# Editing a nanobody against a C40 family peptidase

The target is a C40 family peptidase from Terrisporobacter mayombei, possibly just one domain of it.

Target sequence: MKHKVQTPRVSRDQYKVGKSVSKSNLQPGDLIFSSTRSDGTVTHVGIYVGNSQMIHAPNSKSVVKKVDINNSYWNSVYVGAKRIL

Starting nanobody binder (both chains are numbered sequentially): QVQLVESGGGSVQAGGSLRLSCAASGSGGTLLIMGWFRQAPGKEREGVAALIVATGPTYYANSVKGRFTVSLDNAKNTVYLQMNSLKPEDTALYYCAAVYASYPGGEVASVNIYWGQGTQVTVSA

Predicted starting complex, target first:
């Protein structure tokens, strides 16, 4: 095991949890994935809380706040959503 | 790595109550969701109740609505399941699950789901 090298995963594989959900079918508790990179690497994850709102999991550049999933910025970086429950 | 430890299971008669606890420990990033699943012998695992850490309860199975309440002590990273008016059909192994987000390398997002080993609930008629 100590000599085993794992290659980096392709960006799509990094959020292979749950079942895919279309944006029009979001329910509270669904995970929302976004990318600010041209290669599609997921750089943001949030959770849908209803009423077109999501809350980001914080990273080094952000604080926790509720945002509208349909504003032009978040719409432009949207990748997909997953339902765990 | 995150570890989930369930407790509070046991045997009760129908109509009774139990409170399950699940404490999350370790390092996994930001805790997004905690919840409870159950599996009875010969049946598939089913979701029971879950909450979003930031906003509170978000899911109850129809069979438990009005009887079970999920809650969180965020300071202890501990989710609870208060089970009232228990029925024999609630007999199952109850599992805690937790969903974490992390950013390995600073900007690349990752999501992981962690599971507990389960705690047995047995409800006799």

All structures and binding changes here are computed predictions, unconfirmed by measurement.

## Tyr103→Leu, Gly106→Arg, Ala109→Arg

In the binder's CDR3, Tyr103 hydrogen-bonds to the backbone of target Val45 and Ala57, while Gly106 has no steady partner. Ala109 lies against target Val42, Thr43 and His44, its backbone bonding to Gln14 and Val42. Is there any predicted penalty for these edits?

None, and no bonus either, so the start remains the working design. The binder docks differently: Leu103 and Arg109 lose steady contact, and Arg106 grazes target Thr43. The contacts don't explain the tie.

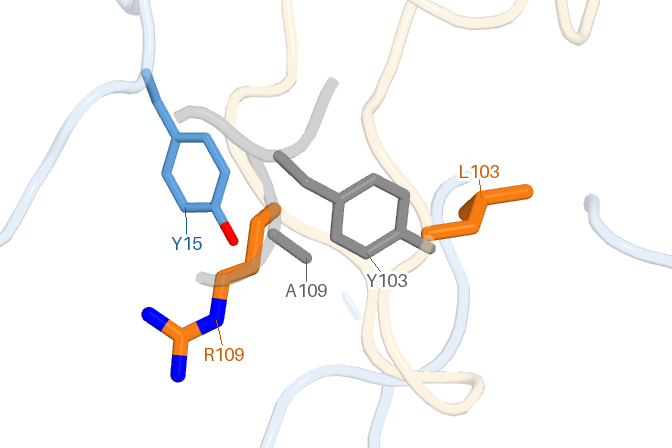
Ala109→Arg and Tyr103→Leu with target Tyr15, showing old side chains in gray, new ones in orange and target residues in blue. Throughout, dashed lines are the polar contacts of just the one model drawn; the text goes by what most predictions agree on, which may be fewer bonds.

## Tyr59→Arg, Tyr103→Trp, Val111→Arg

The binder's Tyr59, in CDR2, brushes target Leu85, and Tyr103 rests on target Ala57 and Asn59. Val111, in CDR3, sits against target Val17, Leu31, Phe33 and Val45. Do these edits compromise predicted binding?

Yes, they do. The pose shifts, and Arg59 forms a salt bridge with target Asp30 but also nears the like-charged Arg83. Trp103 lacks tyrosine's hydrogen bonds, and Arg111 leaves the hydrophobic patch, probably a poor home for a charge.

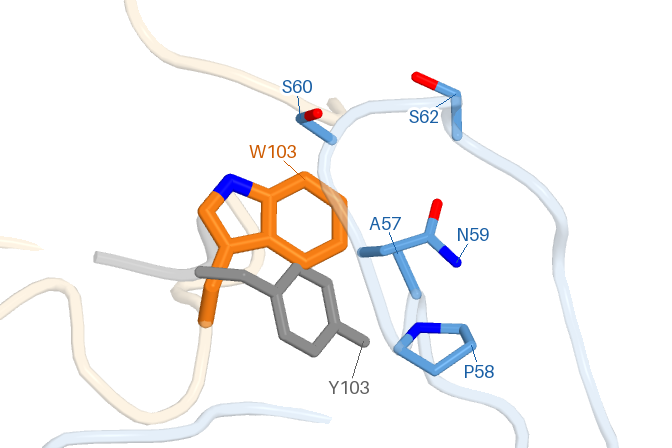
Tyr103→Trp with target Ala57, Asn59 and Ser60.

## Ala50→Met, Thr58→Trp, Ala109→Gln

In CDR2, Ala50 touches target Leu85 and Thr58 hydrogen-bonds to the backbone of target Pro28. Ala109 pairs with target Val42. Would the modelled binder bind better or worse?

Neither; it should be similar, and the working design stays. Met50 keeps its contact, and Trp58 keeps its bond while covering target Pro28 and Gly29. Gln109 loses the backbone pairing, so gains and losses may cancel.

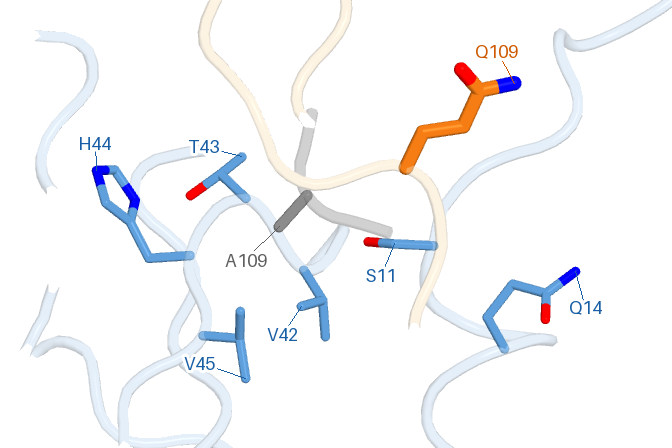
Ala109→Gln with target Gln14, Val42, Thr43 and His44.

## Tyr103→Pro, Ala109→Leu

Tyr103 and Ala109 both hydrogen-bond CDR3 to the target. Would ordering these edits give us a better predicted binder?

No, a far worse one, with no reliable docking. Proline removes the hydroxyl and constrains the loop, while leucine may crowd target Val42 through His44. Either could be responsible.

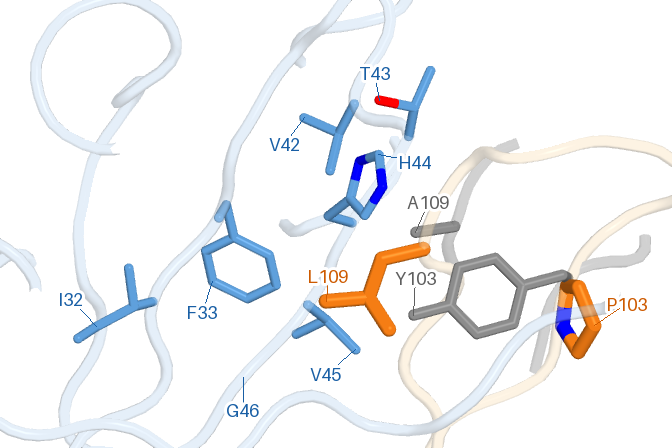
Ala109→Leu and Tyr103→Pro with target Val42, Thr43, His44 and Val45.

## Glu107→Asp, Ala109→Lys

Glu107, in CDR3, forms a salt bridge with target Arg37, and Ala109 pairs with target Val42. Is a binding penalty expected here?

Yes, a penalty is predicted. Asp107 preserves the bridge, but Lys109 only skims target Ser11 and Gln14. The pose shifts and CDR2 loses its hold on target Pro28 and Gly29, perhaps because CDR3 no longer seats as before.

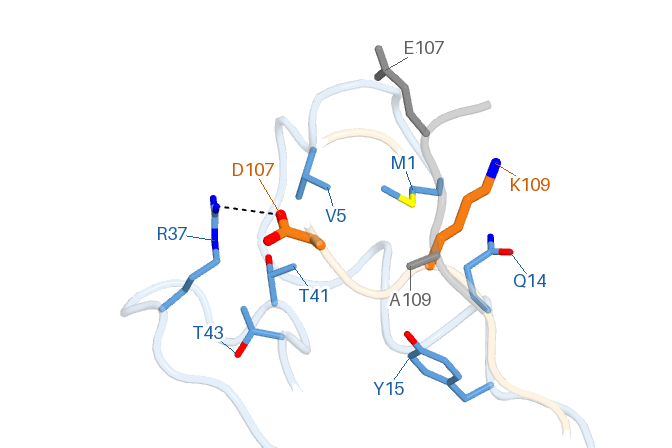
Ala109→Lys and Glu107→Asp with target Gln14, Arg37, Thr41 and Thr43.

## Leu32→Ile, Ile33→Trp, Ala109→Val

In CDR1, Leu32 lightly touches target Leu31, Ile47 and Ala57, and Ile33 leans on target Ile47. Ala109 lies along target Val42 through His44. Does this combination compromise predicted binding?

It doesn't; it strengthens it greatly, and this becomes the working design. In a shifted pose, Ile32 stays peripheral while Trp33 spans target Ile47, Ile84 and Leu85. Val109 keeps the backbone pairing with target Val42 and also reaches Val45.

The broad indole probably buries more hydrophobic surface, and β-branched valine suits a strand-like backbone. The edits arrive together, so none can claim the gain alone.

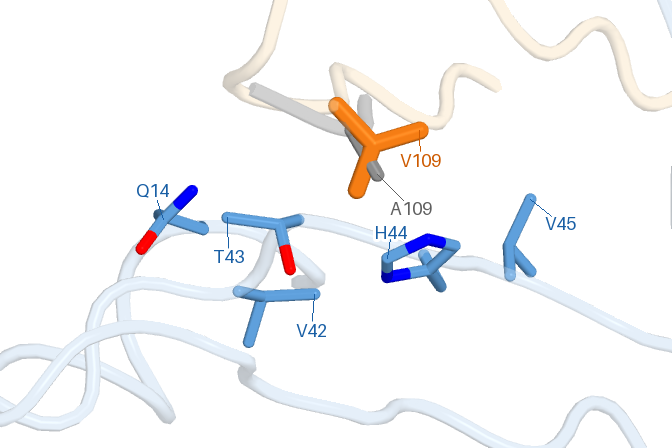
Ala109→Val with target Val42, Thr43, His44 and Val45.

## Trp33→Arg, Val109→Lys

Trp33 covers target Ile47, Ile84 and Leu85, and Val109 follows target Val42 through Val45. Should binding be better or worse after these edits?

Far worse, by prediction, and no dependable pose emerges. Both edits bring a charge to a site of close packing, where shedding water is probably costly.

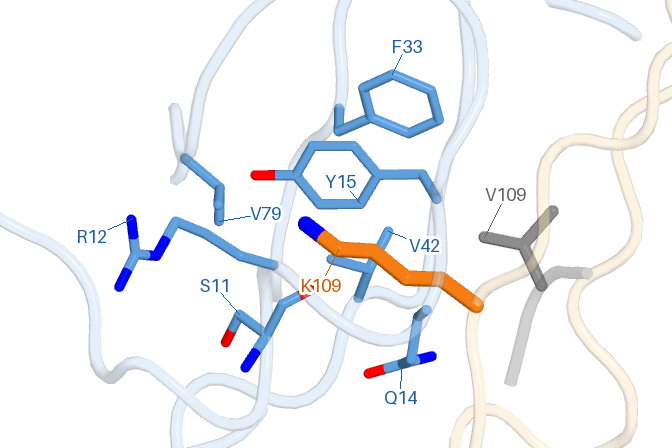
Val109→Lys with target Gln14, Phe33 and Val42.

## Ala50→Lys, Val111→Phe

Ala50 meets target Leu85, while Val111 now rests on target Phe33 and Val45. Would ordering this pair get us a better predicted binder?

No, a much worse one, whose placement is uncertain. Lysine would put a charge beside a leucine, and phenylalanine, though hydrophobic, may be too bulky for valine's space.

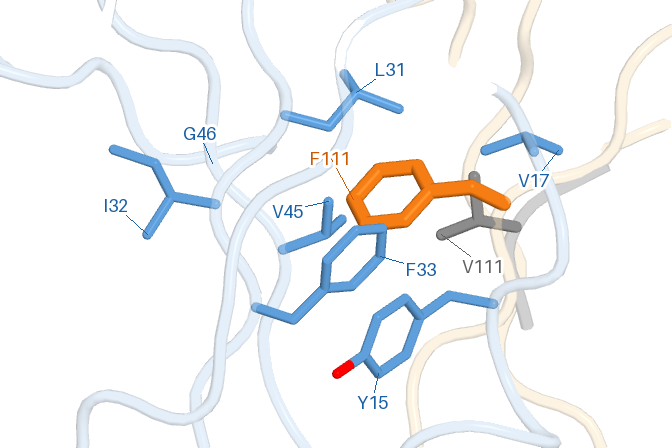
Val111→Phe with target Val17, Leu31, Phe33 and Val45.

## Thr30→Pro, Ile52→Phe, Tyr59→Asp

Thr30, in CDR1, grazes target Pro58 and Asn59. In CDR2, Ile52 fits against target Gly29 and Ile47, and Tyr59 against target Leu85. Any predicted penalty from these edits?

Yes, a large one, with no trustworthy pose. Proline may distort CDR1, phenylalanine may crowd its site, and aspartate trades a ring for a negative charge, possibly near target Asp30.

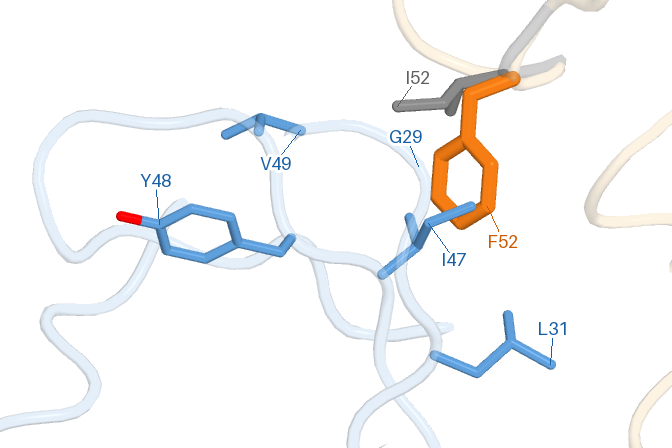
Ile52→Phe with target Gly29, Leu31 and Ile47.

## Ile52→Trp, Glu107→Leu, Val109→Ser

Ile52 contacts target Gly29 and Ile47, Glu107 lies against target Arg37 and Thr43, and Val109 follows target Val42 through Val45. Is modelled binding compromised by this set?

Yes, severely, and the binder finds no convincing position. Tryptophan may overfill Ile52's site, serine offers less hydrophobic surface than valine, and leucine cannot complement the target's arginine.

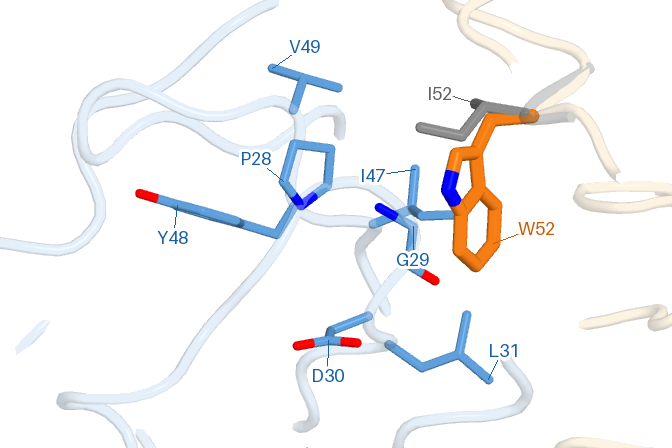
Ile52→Trp with target Pro28, Gly29 and Ile47.

## Val109→Lys, Val111→Ile

Val109 pairs with the backbone of target Val42, and Val111 touches target Phe33 and Val45. Would we expect better or worse binding?

Far worse, apparently. Ile111 keeps both partners, but Lys109 disengages, and the binder's Val108 now pairs with target Thr43. That suggests the loop slips out of register, though isoleucine's extra bulk may contribute.

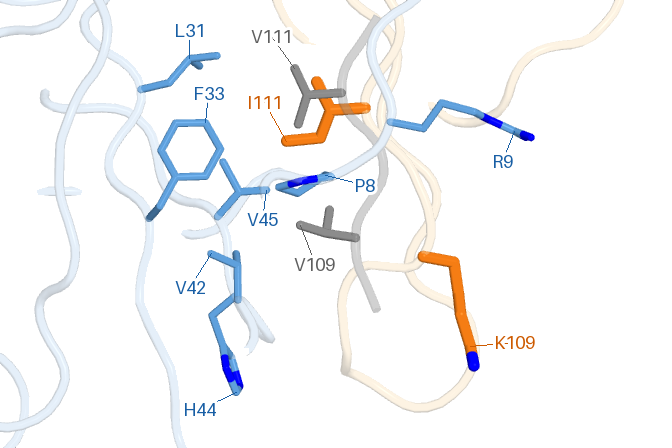
Val111→Ile and Val109→Lys with target Phe33, Val42 and Val45.

## Thr58→Val, Glu107→Arg

Thr58 now rests on target Pro28, and Glu107 on target Arg37 and Thr43. Would an order for this variant bring a better predicted binder?

No, an equivalent one, so the working design stands. Val58 adds contact with target Gly29, while Arg107 only brushes target Thr43. Tolerance of a charge reversal suggests that the acid at 107 is not essential.

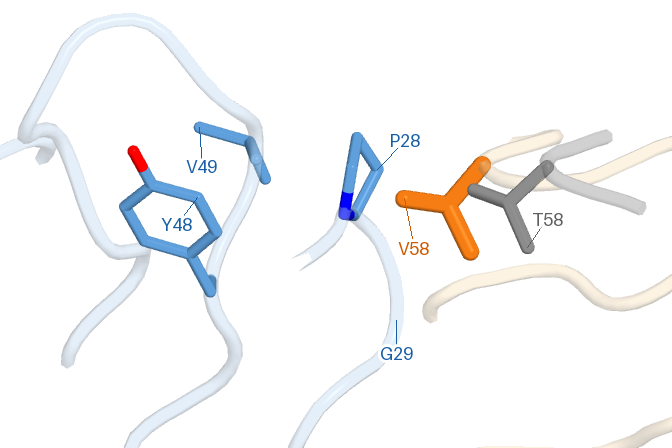
Thr58→Val with target Pro28 and Gly29.

## Thr58→Glu, Val109→Asn, Val111→His

Thr58 touches target Pro28, Val109 lines target Val42 through Val45, and Val111 meets target Phe33 and Val45. Do the predictions show any penalty?

Yes, a heavy one, and the docking is unresolved. Each edit makes a packing position more polar, probably sacrificing hydrophobic contact without finding a partner in return.

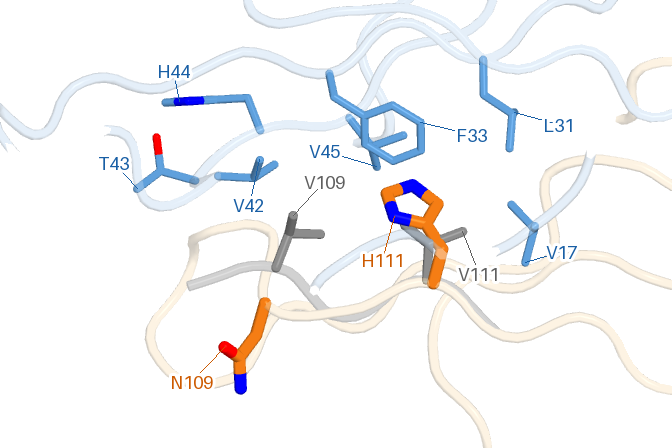
Val111→His and Val109→Asn with target Phe33, Val42 and Val45.

## Ile32→Val, Tyr103→Val

Ile32 skims target Leu31, Ile47 and Ala57, and Tyr103 now only skims target Thr43 through Val45 and Ala57. Does shrinking both compromise predicted binding?

Yes, badly, leaving no reliable pose. Such light contacts don't explain the loss; these residues may help shape their loops.

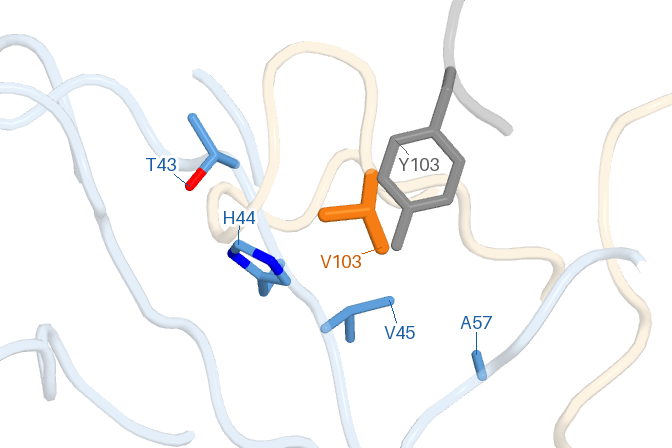
Tyr103→Val with target Thr43, His44, Val45 and Ala57.

## Ala50→Ser, Ile52→Leu

Ala50 sits against target Leu85, and Ile52 against target Gly29 and Ile47. Is predicted binding better or worse with these close relatives?

Far worse. Ser50 loses its contact, Leu52 trades target Gly29 for Ile55, and in the shifted pose Thr58 leaves target Pro28. CDR2 appears sensitive to small changes in polarity or branching.

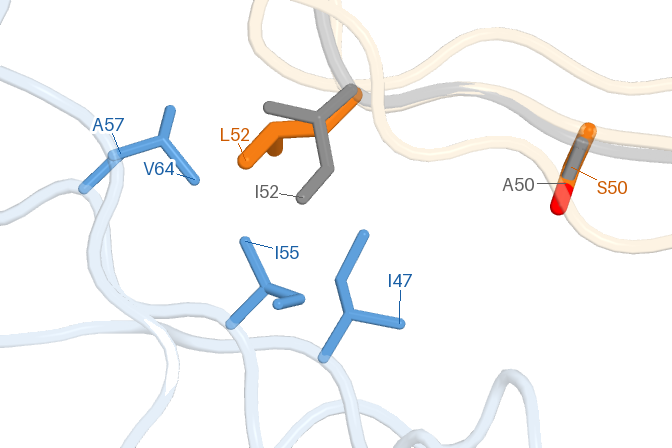
Ile52→Leu and Ala50→Ser with target Ile47, Ile55 and Val64.

## Ala54→Phe, Thr58→Tyr

In CDR2, Ala54 just reaches target Ile55, and Thr58 rests on target Pro28. Would ordering these edits give us a better predicted binder?

Yes, a better one, which becomes the working design. Phe54 lies against target Ile55 and Val64, and Tyr58 covers target Pro28 and Gly29. The rings probably bury more surface without disturbing the pose. Trp58 and Val58 reach the same residues in variants that only tie, which hints at Phe54, but no step isolates it.

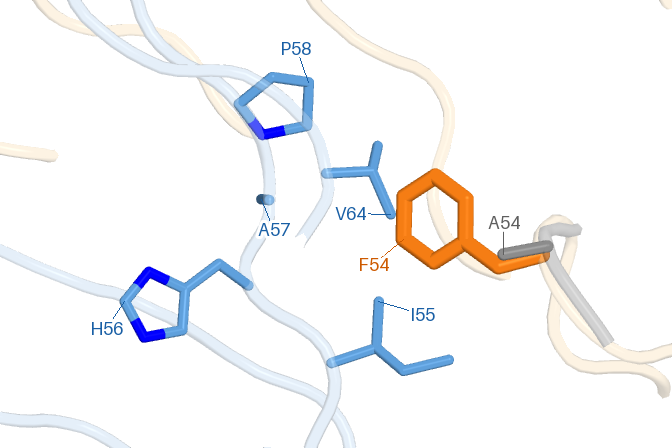
Ala54→Phe with target Ile55 and Val64.

## Trp33→Met, Glu107→Asn, Val111→Ile

Trp33 now covers target Ile84 and Leu85, and Glu107 touches target Thr43. Val111 meets target Phe33 and Val45 and pairs with the backbone of target Gln14. Is any penalty predicted?

Yes, a large one. The pose shifts, Met33 leaves target Ile84 for Gly29, Leu31 and Ile47, and Asn107 makes only glancing contact. Ile111 adds target Leu31 but loses the backbone bond. Flexible methionine may be a poor substitute for a flat ring, or isoleucine may displace CDR3.

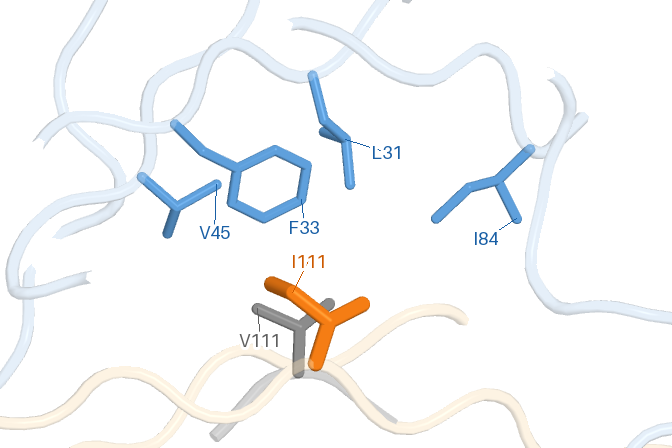
Val111→Ile with target Leu31, Phe33 and Val45.

## Ala50→Pro, Tyr103→Pro

Ala50 now grazes target Leu85, while Tyr103 hydrogen-bonds to the backbone of target Ala57 and rests on Asn59. Do these prolines compromise predicted binding?

Yes, greatly, and no credible pose remains. Proline has no backbone NH and few available conformations, so it may distort either site, besides removing tyrosine's contacts.

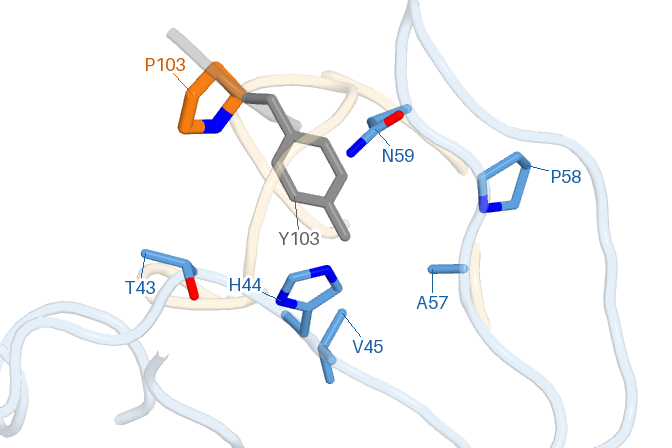
Tyr103→Pro with target Ala57, Pro58 and Asn59.

## What this target wants from a binder

The best design overall carries Leu32→Ile, Ile33→Trp, Ala54→Phe, Thr58→Tyr and Ala109→Val. It is predicted to bind far better than the start, with a confidently modelled interface.

Final sequence: QVQLVESGGGSVQAGGSLRLSCAASGSGGTLIWMGWFRQAPGKEREGVAALIVFTGPYYYANSVKGRFTVSLDNAKNTVYLQMNSLKPEDTALYYCAAVYASYPGGEVVSVNIYWGQGTQVTVSA

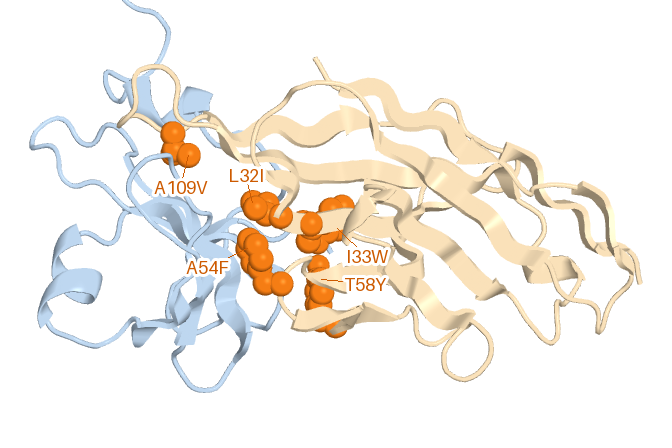
The final complex, with the target pale blue, the binder pale orange and side chains that differ from the start as orange spheres.

The predictions favor hydrophobic coverage, anchored by backbone hydrogen bonds from CDR3. They favor aromatic rings on the binder at 33, over target Ile84 and Leu85; at 54, against target Ile55 and Val64; and at 58, over target Pro28 and Gly29. Tyr103 is worth keeping beside target Ala57 and Asn59, although one variant without it ties in another pose.

Elsewhere they favor compact nonpolar side chains: Val109 along target Val42 through Val45, Val111 against target Phe33 and Val45, Ile52 against target Gly29 and Ile47, and Ala50 near target Leu85. Position 107 seems less particular about charge.

They disfavor charges at 33, 50 and 111, lysine at 109, and proline at 103. Every variant replacing Ile52 or Val111 is predicted to bind worse, even with a close relative. Because all edits come in groups, these preferences are inferences from combinations.